Nanobody variants against Pancreas/duodenum homeobox protein 1

Target, Pancreas/duodenum homeobox protein 1: MDENWVKSLLPKERVNEFFEAFYFGEEPAYYLELGLREWKPEEGKIVLELRLSARPGKCLVCNLTSGLPPVLKKHPILNLKGIVEDVMKKLGNEYKLESWDLGWTEQLNHDLHVIPLIINVSKI

Starting nanobody, numbered sequentially along the chain: QVQLVESGGALVQPGGSLRLSCAASGFTSSYSIDRWYRQAPGKEREWVATILSRGNETAYEDSVKGRFTISRDDARNTVYLQMNSLKPEDTAVYYCAKNTIDVDYDYYENSWGQGTQVTVSS

The structures here are computed, so read every effect on binding as a prediction rather than a measurement.

Q: Suppose someone swaps in Y31→L, in the binder's CDR1 loop. Would that be an upgrade for predicted binding?

A: No, a downgrade, so the starting design remains the parent, the best design so far. Leucine keeps hydrophobic bulk but gives up tyrosine's ring and hydroxyl. Neither design has a reliable placement on the target, so contacts cannot explain the result.

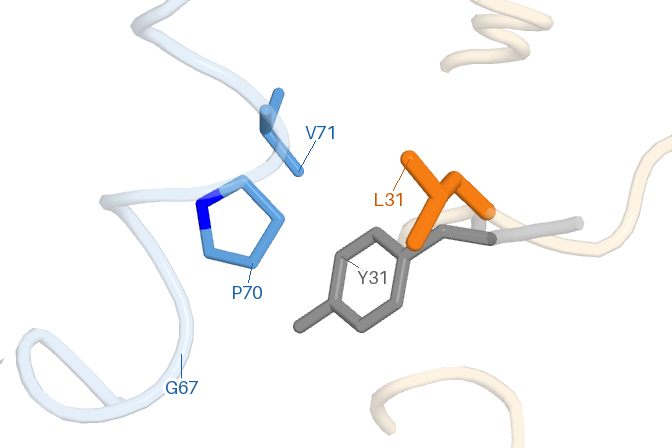
Y31→L with target G67, P70 and V71, showing the old side chain in gray, the new one in orange and target residues in blue. Only one of the repeated predictions is pictured each time, with dashes for its possible hydrogen bonds; the description keeps to bonds found in a majority of the models.

Q: Tell me if N99→L, in CDR3, compromises binding.

A: Yes, predicted binding is compromised. A polar amide becomes a hydrocarbon of similar size, but the binder's position is too uncertain to say why that hurts.

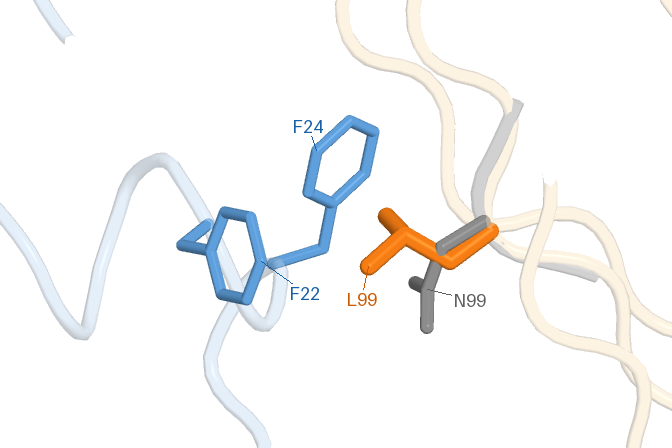
N99→L with target F22 and F24, the old binder laid onto the new pose.

Q: Does E57→T, in CDR2, make the binder bind the target better?

A: No, it is predicted to bind worse. Threonine is shorter than glutamate and uncharged, so reach or charge may matter here.

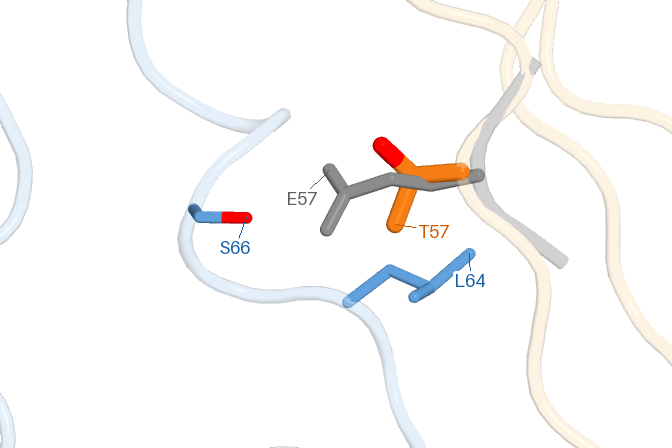
E57→T with target L64 and S66.

Q: Would the CDR1 variant I33→L bind the target less well than the parent?

A: Yes, less well, as modelled. These side chains differ only in where they branch, which suggests a preference of shape, though no dependable contacts confirm it.

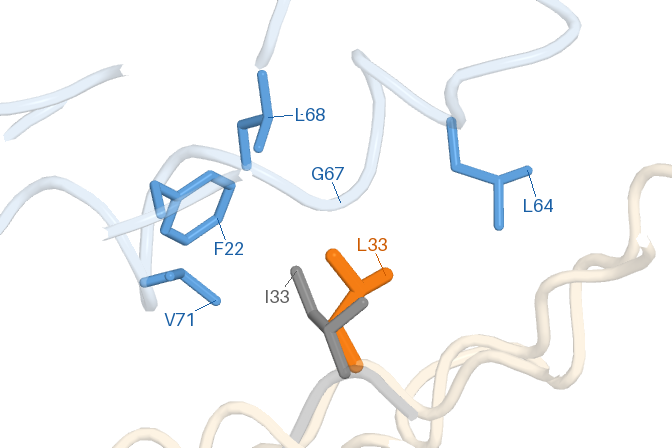
I33→L with target F22, L64, G67, L68 and V71.

Q: Suppose CDR1 takes Y31→W. Is that an upgrade?

A: No, a predicted downgrade. Tryptophan offers a larger ring system without the hydroxyl, so being aromatic is apparently not enough to replace tyrosine.

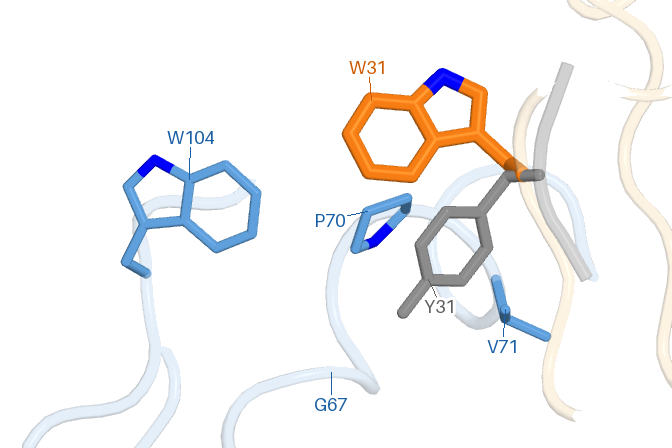
Y31→W with target G67, P70, V71 and W104.

Q: Tell me if D106→I, in CDR3, compromises binding.

A: Yes, computed binding suffers. The edit trades a small acid for a branched hydrophobic group, and with neither complex well defined, the cause stays open.

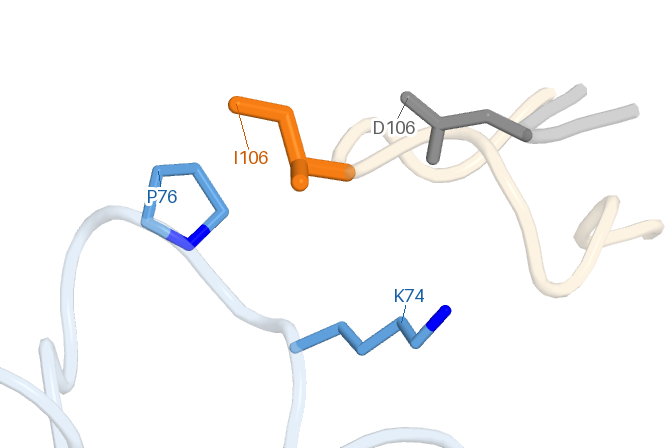
D106→I with target K74 and P76, the old binder laid onto the new pose.

Q: Does E57→N, in CDR2, improve binding?

A: No, it is expected to bind worse. Like threonine, asparagine is polar but shorter and neutral, again hinting that glutamate's length or charge is useful.

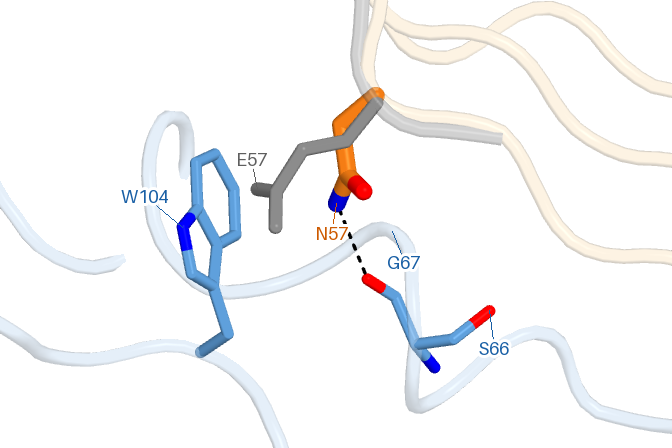
E57→N with target S66, G67 and W104, the old binder laid onto the new pose.

Q: Would the CDR1 variant Y31→G bind less well than the parent?

A: Yes, less well, by prediction. Glycine removes the side chain and loosens the backbone. Tyrosine now outranks three quite different replacements, perhaps through its particular size and hydroxyl.

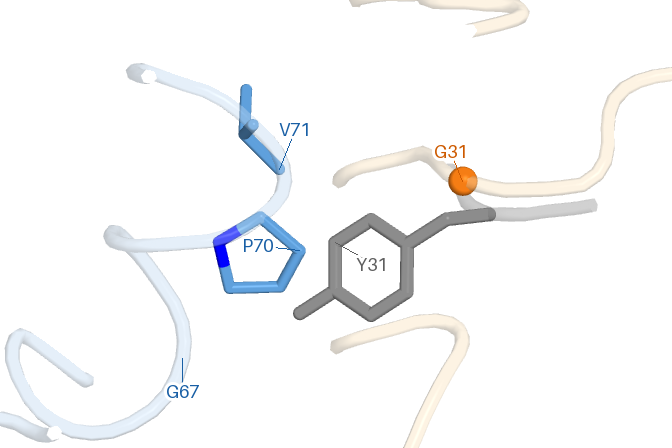
Y31→G with target G67, P70 and V71.

Q: Suppose someone swaps in A97→W at the base of CDR3. Would that be an upgrade?

A: No, a computed downgrade, and the starting design is still the parent. A double ring may not fit where a methyl group sits, although there is no trustworthy pose to check.

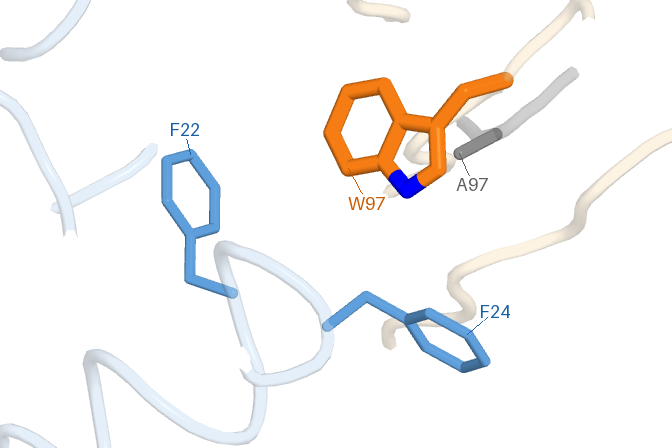
A97→W with target F22 and F24.

Q: Tell me if Y105→S, in CDR3, compromises binding.

A: It doesn't; it greatly strengthens predicted binding, and this variant becomes the parent. With tyrosine the binder has no convincing placement. With serine it settles on the target, and the backbone of S105 hydrogen-bonds to target K74. Because that bond uses the main chain, the benefit plausibly comes from shedding a bulky ring and letting the loop approach.

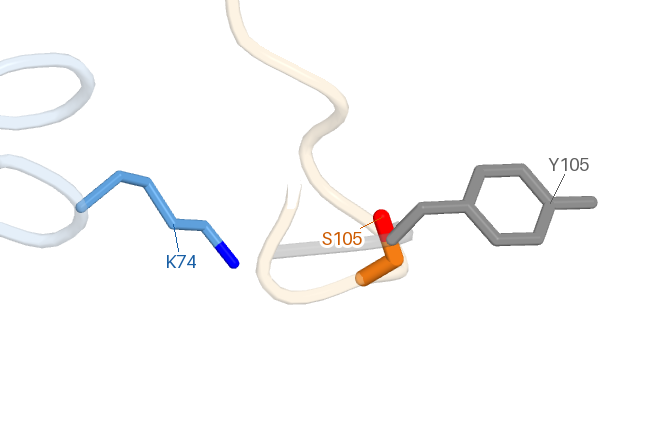
Y105→S with target K74.

Q: Does D106→Y, next along CDR3, make the binder bind better?

A: No, it is predicted to bind far worse, and the edit is dropped. The parent's D106 only grazes target K74, yet with tyrosine the binder loses its defined pose. Isoleucine also fares worse here, so a small acid may support the loop's shape or suit the nearby lysine's positive charge.

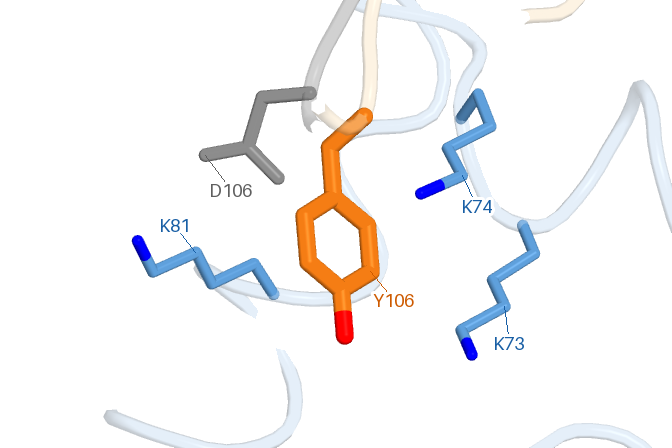
D106→Y with target K73, K74 and K81, the variant laid onto the parent's pose.

Q: Would the CDR2 variant E57→G bind less well than the parent?

A: Yes, less well in the model, so E57 stays. Glutamate hydrogen-bonds to target S66, whereas glycine merely brushes target L64. Elsewhere, binder I33 gains packing against target F22, but binder R54 loses its contact with target W104, and binder Y108 with target V71. Glutamate's reach to S66 probably helps seat the binder, which would also fit the results for threonine and asparagine.

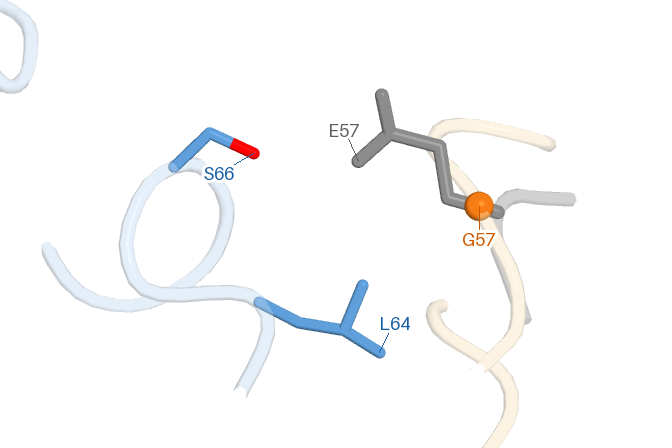
E57→G with target L64 and S66.

Q: Suppose CDR2 takes L52→F. Is that an upgrade?

A: No, a large predicted downgrade, and the parent stands. L52 rests against target L64 and G67, while the phenylalanine variant cannot be placed with confidence. Glycine's lack of a side chain allows close packing against the target helix, and a rigid ring is probably too large for that fit.

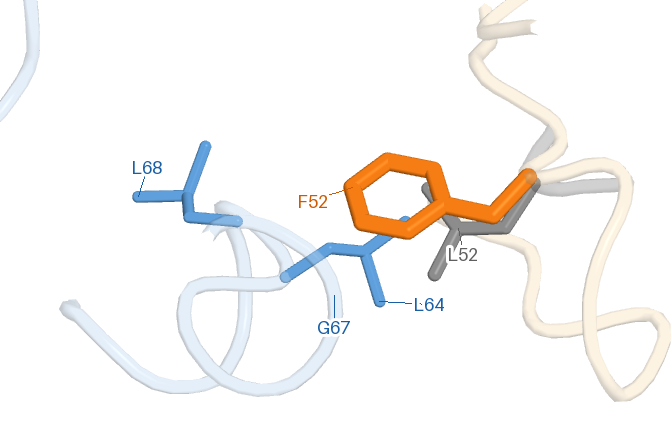
L52→F with target L64, G67 and L68.

Q: Tell me if V103→E, in CDR3, compromises binding.

A: It doesn't; predicted binding strengthens, and the edit joins Y105→S in the parent. Both valine and glutamate make only glancing contact with target K74, and binder R54 loses its packing on target W104, so the contacts do not explain the gain. Attraction between the new acid and the lysine is one possibility.

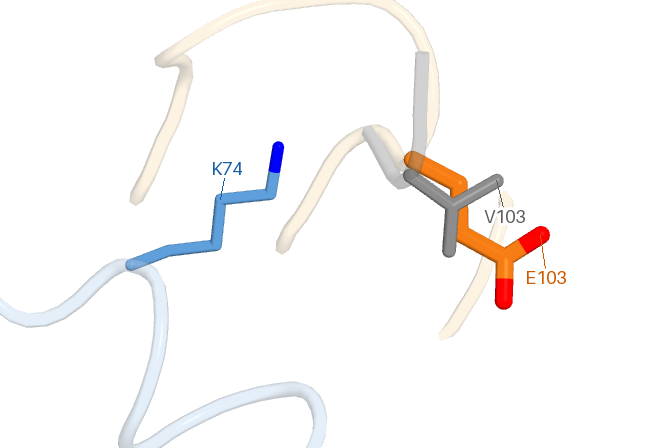
V103→E with target K74.

Q: Does D102→I, also in CDR3, make the binder bind the target better?

A: Yes, computed binding goes up, and the edit is kept. D102 scarcely reaches target K74, whereas I102 hydrogen-bonds to it through the backbone. Isoleucine's branched side chain may favor a loop shape that presents the main chain to the lysine.

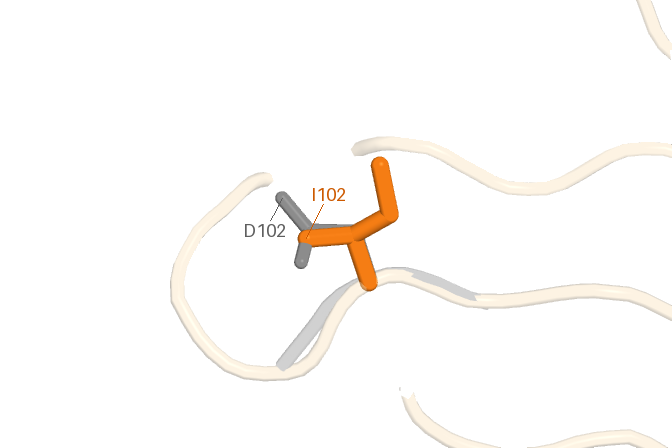
D102→I, with no target residue close enough to be drawn.

The best design overall carries Y105→S + V103→E + D102→I. It ranks far above the start, with a confidently predicted interface.

Its sequence: QVQLVESGGALVQPGGSLRLSCAASGFTSSYSIDRWYRQAPGKEREWVATILSRGNETAYEDSVKGRFTISRDDARNTVYLQMNSLKPEDTAVYYCAKNTIIEDSDYYENSWGQGTQVTVSS

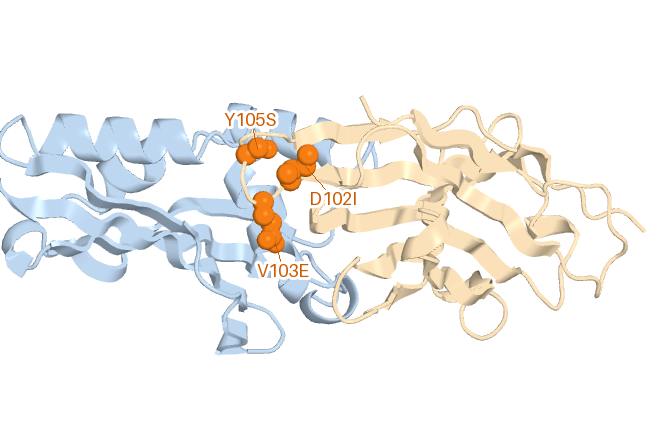
The final complex, with the target pale blue, the binder pale orange and the side chains that differ from the start as orange spheres.

The predictions favor a binder whose CDR3 offers its backbone to target K74, as I102, E103 and S105 all do in the final model. That stretch does best with a branched hydrophobic residue at 102, glutamate at 103, a small residue at 105 and aspartate at 106. Nearby, binder I101 packs against target P70, V71 and K74, while binder Y108 lies against target F22 and K74 through P76, hydrogen-bonding to H75.

The favored design also covers the target's aromatic patch. Binder Y37, A97, N99, N110 and W112 surround target F24, binder R35 meets target Y23, and binder Y37, R45 and N110 hydrogen-bond to the target backbone. Along the target helix, the predictions favor binder Y31, which bonds to the backbone of G67 and covers P70 and V71, together with binder I33 against V71, binder L52 against L64 and G67, and binder E57 reaching S66.

For predicted binding, avoid aromatic bulk at binder positions 52, 97, 105 and 106, shorter neutral residues at 57, leucine at 33 or 99, and replacing Y31. The evidence at 31, 33, 97 and 99 is less secure, since it comes from variants without a reliable pose.